Q: The target is a bacterial IS200/IS605 family transposase, with this sequence: MQTTSKSLSHAVYNIKLHVVFVTKYRRKTLTPELLDYLHTAFSEILAAWRCTLVEFGGEADHVHLLIDIHPALDISVLINNLKTASARRSRNRFAEHLAPFYWKPMFWHRAYFVGSVGAATLETVRAYVESQGTEEHARKKDKA

The starting binder is a nanobody: EVQLVESGGGLVQAGGSLRLSCVASGITLEDLLLAWYRQPPGNERDWVATIYSSHPLYADSVKGRFTVSRDNAKNTLYLQMNSLEPEDTATYYCWDFDHEIWGQGTLVTVSS

Predicted structure:
């Protein structure tokens, strides 16, 4: 299977995606130092895929990425690799920091968000991700 | 200890072929993001190819000539290099993005 991506190298490289990863159980693990490391890690991984990290940001429990992608990529494979490689690197470099948050090697929530530019705002993405955890939290929240 | 060891380099005539190997110890290569880089004499390391799962990517300068592959049973990353050109002369390194380790390198010299 192939596309005509090589023949389209100058015509199609302006495709941007928003990607959001949330920490497992929404633990507040992402210190400024870990966010800086993740910035570097995602940039390196994306470059290996011939993609570019255009924007990176995050808070203590999530990150968002704006990436330029090559149109012939399998997006689900790319995203899986971004998650697995960044998680493993983070666990290796920040093992002592992460130890109190998780009882086994965890880092990112299983679910993630990906959308085209202009299709979602950060707030919309945060609301979606929070609804995954908030649904369980809301079920347990007493009415008192 | 985690190590990556490259082998298979050597002297080859232009138009020839070589297969490089990168054997891992202390880690399992399955499900890792792996790459080949090369450093021509007097230059910086350049990206050659990347593989994740069964999805390879190649630098434009090597597309159609080089093939990256992984044998999980042998815990080995390969680079098959065909139609070699003098510009392919370099020390070749394997790189593991997940553990941030380099191999020690294997020298490939392509003579005309």
């Amino acid at each position: 299977m192939q596309t005509t991506s090589k023949s389209l190298s100058h015509a199609v490289y302006n495709i941007k995606l928003h990607v959001v990863f949330v920490t497992k159980y929404r633990r507040k693990t992402l210190t400024p130092e870990l966010l800086d490391y993740l910035h570097t890690a995602f940039s390196e991984i994306l470059a290996a895929w011939r993609c570019t990290l255009v924007e990176f940001g995050g808070e203590a429990d999530h990150v968002h990425l704006l990436i330029d992608i090559h149109p012939a990529l399998d997006i689900s494979v790319l995203i899986n690799n971004l998650k697995t490689a960044s998680a493993r690197r983070s666990r290796n470099r920040f093992a002592e920091h992460l130890a109190p948050f998780y009882w086994k090697p965890m880092f990112w929530h299983r679910a993630y968000f990906v959308g085209s530019v202009g299709a979602a705002t950060l707030e919309t993405v945060r609301a979606y991700v929070e609804s995954q955890g908030t649904e369980e939290h809301a079920r347990k929240k007493d009415k008192a | 200890e985690v190590q990556l060891v490259e082998s298979g380099g050597g002297l080859v005539q232009a138009g020839g072929s070589l297969r490089l190997s990168c054997v891992a110890s202390g880690i399992t290569l399955e499900d890792l993001l792996l790459a080949w880089y090369r450093q021509p004499p007097g230059n910086e390391r350049d990206w050659v190819a990347t593989i994740y799962s069964s999805h390879p990517l190649y630098a434009d300068s090597v597309k159609g000539r080089f093939t990256v592959s992984r044998d999980n049973a042998k815990n080995t990353l390969y680079l098959q290099m065909n139609s070699l050109e003098p510009e392919d002369t370099a020390t070749y390194y394997c790189w593991d993005f997940d553990h941030e380790i380099w191999g020690q390198g294997t020298l490939v010299t392509v003579s005309s």

Where do they meet?

A: The site is mostly helical. Target Ile45, Ala48, Trp49 and Val77 offer nonpolar surface, Asn80 and Asn81 add polar groups, and Arg88, Arg89 and Arg93 form a positive patch facing the binder's CDR3. A target loop contributes Arg50. Numbering is sequential along each chain, not by an antibody scheme. All structures and binding outcomes here are predictions from a modeled interface, not measurements.

Q: The first step is Thr50→Arg in CDR2, where the threonine only grazes target Ala48. What happens?

A: Predicted affinity is much higher, and this becomes the template, the design on which further changes are made. Binder Arg50 hydrogen-bonds to the backbone of target Ala48 and rests against Ala48 and Trp49. Its reach probably bridges a gap, outweighing the loss of a hydrogen bond from binder Tyr52 to target Thr84.

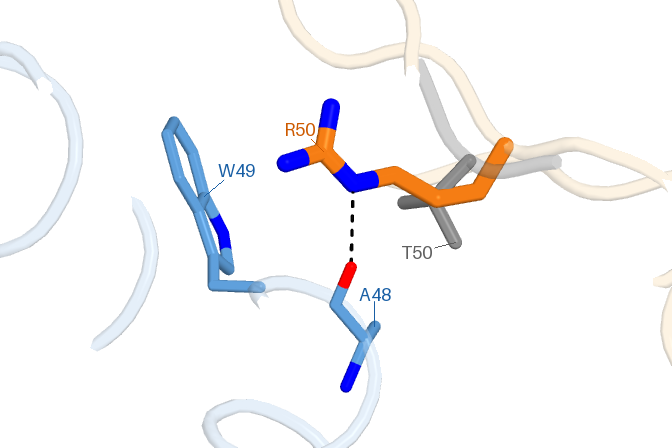
Thr50→Arg beside target Ala48 and Trp49, with the old side chain gray, the new one orange and target residues blue. Each close-up shows one of several predicted models, with close polar atoms joined by dashes; a bond that most other predictions lack is treated as absent in the text.

Q: Binder Tyr52 lies against target Trp49, Val77 and Asn81 and hydrogen-bonds to Asn80. What about Tyr52→Trp?

A: The calculation strongly disfavors it. No reliable binding arrangement emerges, so new contacts cannot be described. The larger ring, lacking tyrosine's hydroxyl, may suit this partly polar spot less well.

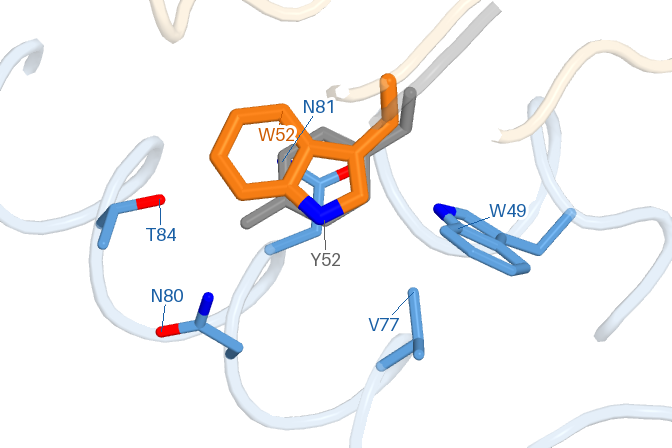
Tyr52→Trp among target Trp49, Val77, Asn80 and Asn81.

Q: And Arg50→Thr + Tyr52→Trp, replacing the binder's hydrogen-bond partners for target Ala48 and Asn80?

A: The pair is far inferior to the template by the score, and its placement is uncertain. Restoring threonine does not rescue tryptophan, which suggests that crowding by the binder's arginine is not the main problem.

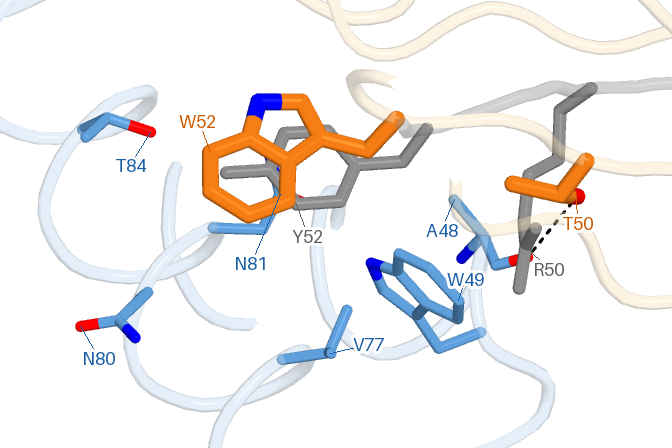
Arg50→Thr + Tyr52→Trp near target Ala48, Trp49, Val77 and Asn80.

Q: In CDR3, Phe97 touches target Ala48. How does Phe97→Val fare?

A: Predicted affinity is much lower, with no trustworthy model of the complex. A short, branched side chain probably cannot cover the helix surface that the ring reaches.

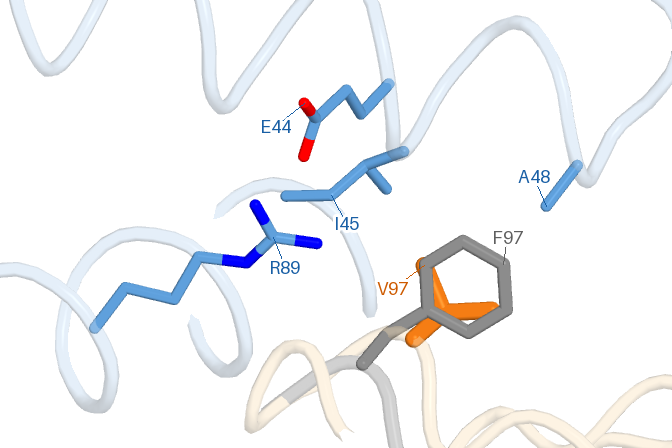
Phe97→Val with target Glu44, Ile45, Ala48 and Arg89.

Q: What of Asp31→Gly + Tyr52→Trp? Asp31 in CDR1 just brushes target Arg88, while the tyrosine sits against target Trp49, Val77 and Asn81.

A: This is computed to be highly unfavorable, and the binder cannot be placed with confidence. Tryptophan alone does similar damage, so the step says little about the glycine.

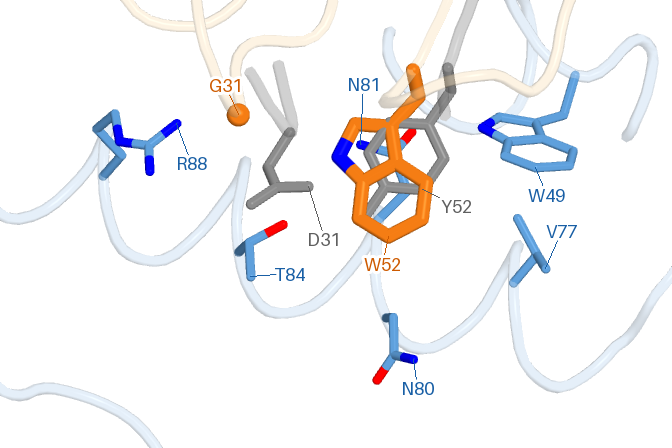
Asp31→Gly + Tyr52→Trp with target Trp49, Val77, Asn80 and Arg88.

Q: Next is Arg50→Lys + Leu57→Val. The arginine bonds to the backbone of target Ala48, and the leucine contacts target Trp49 and Arg50.

A: That combination is strongly disfavored by the calculation and yields no dependable structure. Lysine keeps the charge but may not reproduce arginine's reach and bonding geometry, although the valine could equally be responsible.

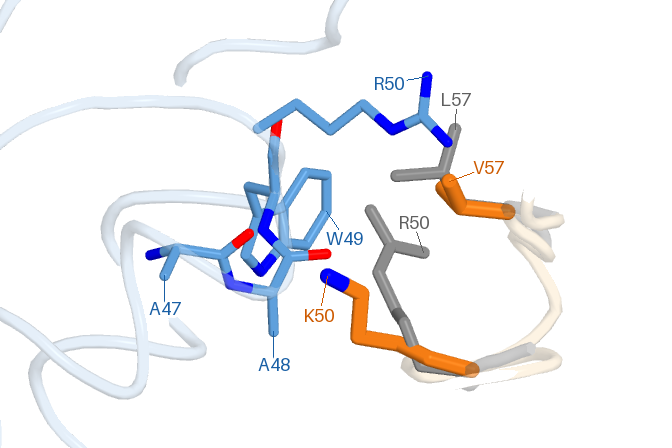
Arg50→Lys + Leu57→Val laid onto the earlier design's pose, near target Ala48, Trp49 and Arg50.

Q: How about Asp31→Gly + Leu57→Gly, removing one side chain that skims target Arg88 and another that meets target Trp49 and Arg50?

A: It is far superior by the score, so both glycines join binder Arg50 in the template. Neither keeps a stable target contact, but the binder's framework Trp47 now also reaches target Ala48. Less bulk or more backbone freedom may let the binder settle differently. The contacts do not fully explain the gain, and neither change can be credited alone.

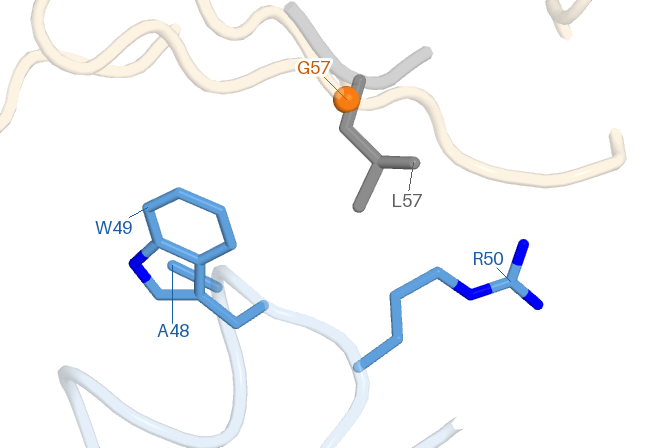
Leu57→Gly beside target Ala48, Trp49 and Arg50.

Q: What does Arg50→His + Asp98→Arg do? The binder's arginine still holds target Ala48 and Trp49, and its aspartate touches target Ala85 and forms a salt bridge with Arg88.

A: Predicted affinity is far lower than the new template's, and the bound arrangement is unresolved. Histidine may be too short for the backbone bond, and arginine at 98 would bring positive charge toward a positive patch. Either could account for the loss.

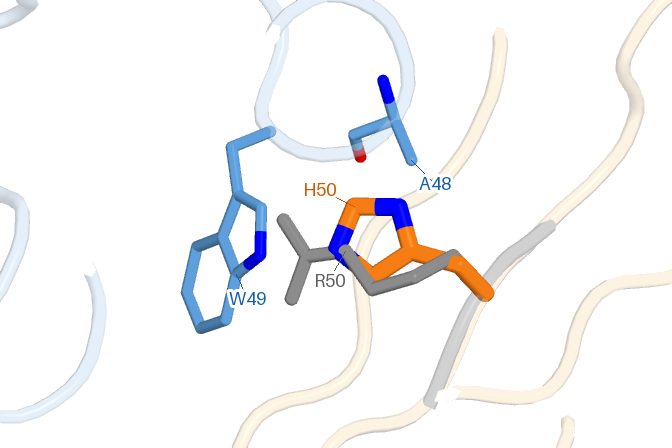
Arg50→His laid onto the earlier design's pose, beside target Ala48 and Trp49.

Q: And Tyr52→His + Asp98→Glu, at the hydrogen bond to target Asn80 and the salt bridge to target Arg88?

A: The calculation disfavors this heavily, leaving no reliable contacts to inspect. Histidine offers less nonpolar surface, while glutamate carries the same charge farther out. Shape or reach may matter, but the two effects are not separated.

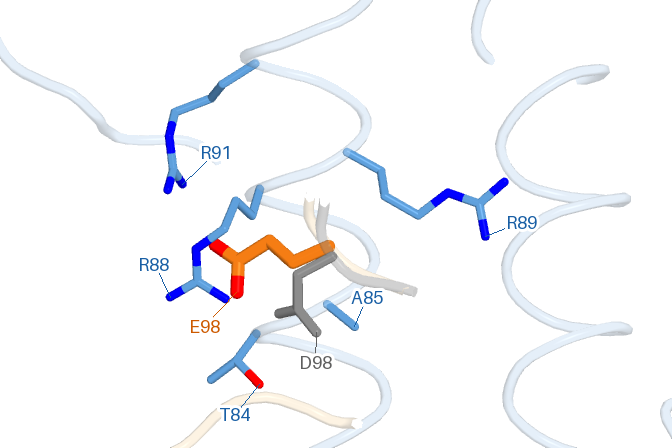
Asp98→Glu laid onto the earlier design's pose, near target Ala85, Arg88 and Arg89.

Q: Binder Glu100 hydrogen-bonds to target Tyr37 and pairs with target Arg89 and Arg93. What follows from Glu100→Thr?

A: The change is computed to be unfavorable. Threonine still touches target Arg89, but the hydrogen bond and salt bridges vanish, and binder Trp47 loses target Ala48. A long, acidic side chain seems better matched to these arginines.

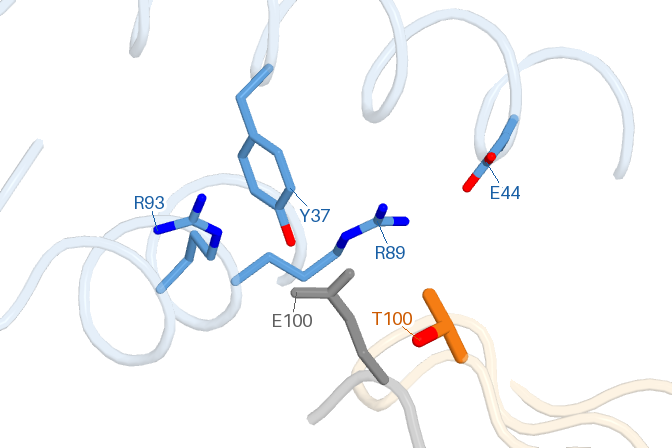
Glu100→Thr with target Tyr37, Glu44, Arg89 and Arg93.

Q: What about Phe97→Gln + Asp98→Glu? In this template the ring spans target Glu44, Ile45 and Ala48, and the aspartate meets target Ala85 and Arg88.

A: By the score it is far inferior, and no convincing complex results. Polar glutamine plausibly makes a poor substitute for the ring. Glutamate again comes with another change, so its own cost is unknown.

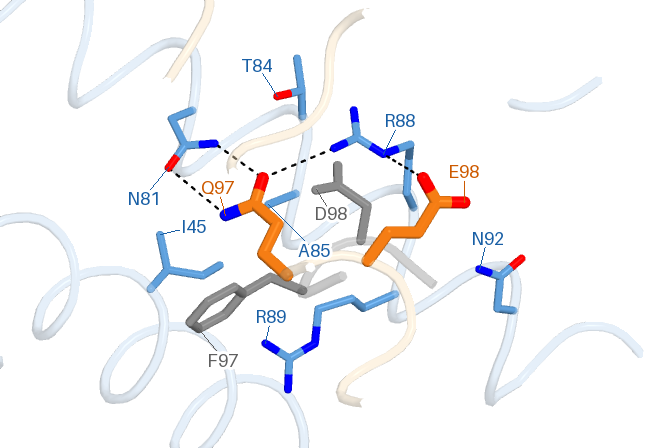
Phe97→Gln + Asp98→Glu near target Ile45, Ala85, Arg88 and Arg89.

Q: Binder His99 leans on target Arg88. How does His99→Lys compare?

A: Predicted affinity is lower. Lysine gains a hydrogen bond to target Asn92 but leaves Arg88. Binder Asp98 also loses target Ala85, and binder Glu100 comes near the likewise negative target Glu44. The new bond apparently does not repay the disturbance along CDR3.

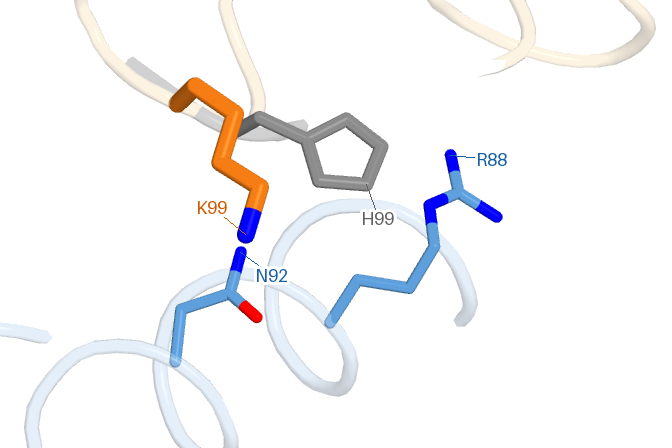
His99→Lys beside target Arg88 and Asn92.

Q: Take Phe97→Tyr + Asp98→Ser, altering the ring on target Glu44, Ile45 and Ala48 and the acid paired with target Arg88. What is the result?

A: It is computed to be very unfavorable. Tyrosine keeps target Glu44 and Ala48 but loses Ile45, and serine touches target Arg88 without a salt bridge. Binder Trp47 also parts from target Ala48. Lost charge pairing and poorer nonpolar packing may both contribute.

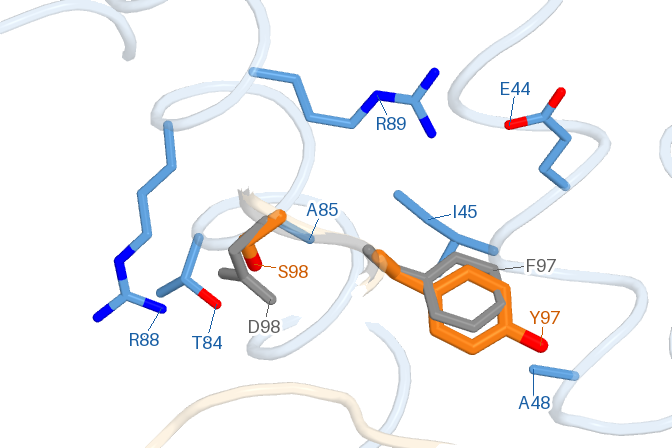
Phe97→Tyr + Asp98→Ser with target Glu44, Ile45, Ala48 and Arg88.

Q: And Tyr52→Phe + Phe97→Gly? The tyrosine bonds to target Asn80, while binder Phe97 covers the surface around target Ile45.

A: The pair is disfavored by the calculation. Binder Phe52 lies against target Trp49, Val77, Asn80 and Asn81 without the hydrogen bond. Binder Gly97 makes a backbone hydrogen bond to target Arg89, binder Leu33 reaches target Ala48, and binder Glu100 approaches the like charge of target Glu44. The added contacts presumably fail to make up for the missing hydroxyl and ring.

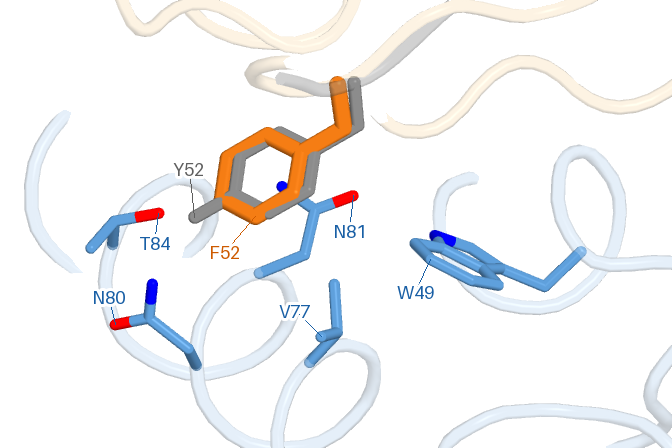
Tyr52→Phe among target Trp49, Val77, Asn80 and Asn81.

Q: What does Tyr52→Trp do on the current template, where tyrosine still contacts target Trp49, Val77 and Asn81 and bonds to Asn80?

A: It is inferior by the score. Tryptophan lies against those same residues but makes no hydrogen bond to target Asn80. This suggests that aromatic packing alone is not enough, consistent with the other replacements here.

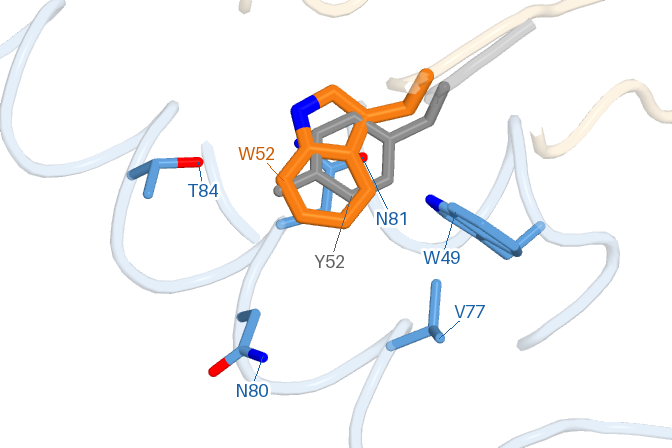
Tyr52→Trp with target Trp49, Val77, Asn80, Asn81 and Thr84.

Q: Which design comes out best overall?

A: The one carrying Asp31→Gly + Thr50→Arg + Leu57→Gly, with much higher predicted affinity than the start and a confidently modeled interface. Its sequence is: EVQLVESGGGLVQAGGSLRLSCVASGITLEGLLLAWYRQPPGNERDWVARIYSSHPGYADSVKGRFTVSRDNAKNTLYLQMNSLEPEDTATYYCWDFDHEIWGQGTLVTVSS

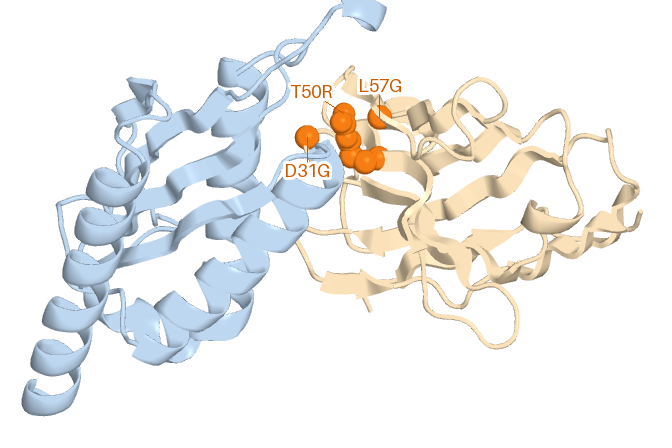
The whole final complex, with the target pale blue, the binder pale orange and side chains that differ from the start as orange spheres.

Q: What does this target want from a binder?

A: In CDR2, the predictions favor arginine at 50, reaching the backbone of target Ala48, and tyrosine at 52, combining packing on target Trp49 and Val77 with a hydrogen bond to Asn80. In CDR3, they favor phenylalanine at 97 over target Ile45 and Ala48, histidine at 99 against target Arg88, and the acids Asp98 and Glu100 facing the target's arginine patch. Glycines at binder positions 31 and 57 are favored as a pair.

They argue against tryptophan at 52, a small side chain at 97, and removing negative charge or adding positive charge at 98 to 100, though the evidence at 98 comes only from combined changes.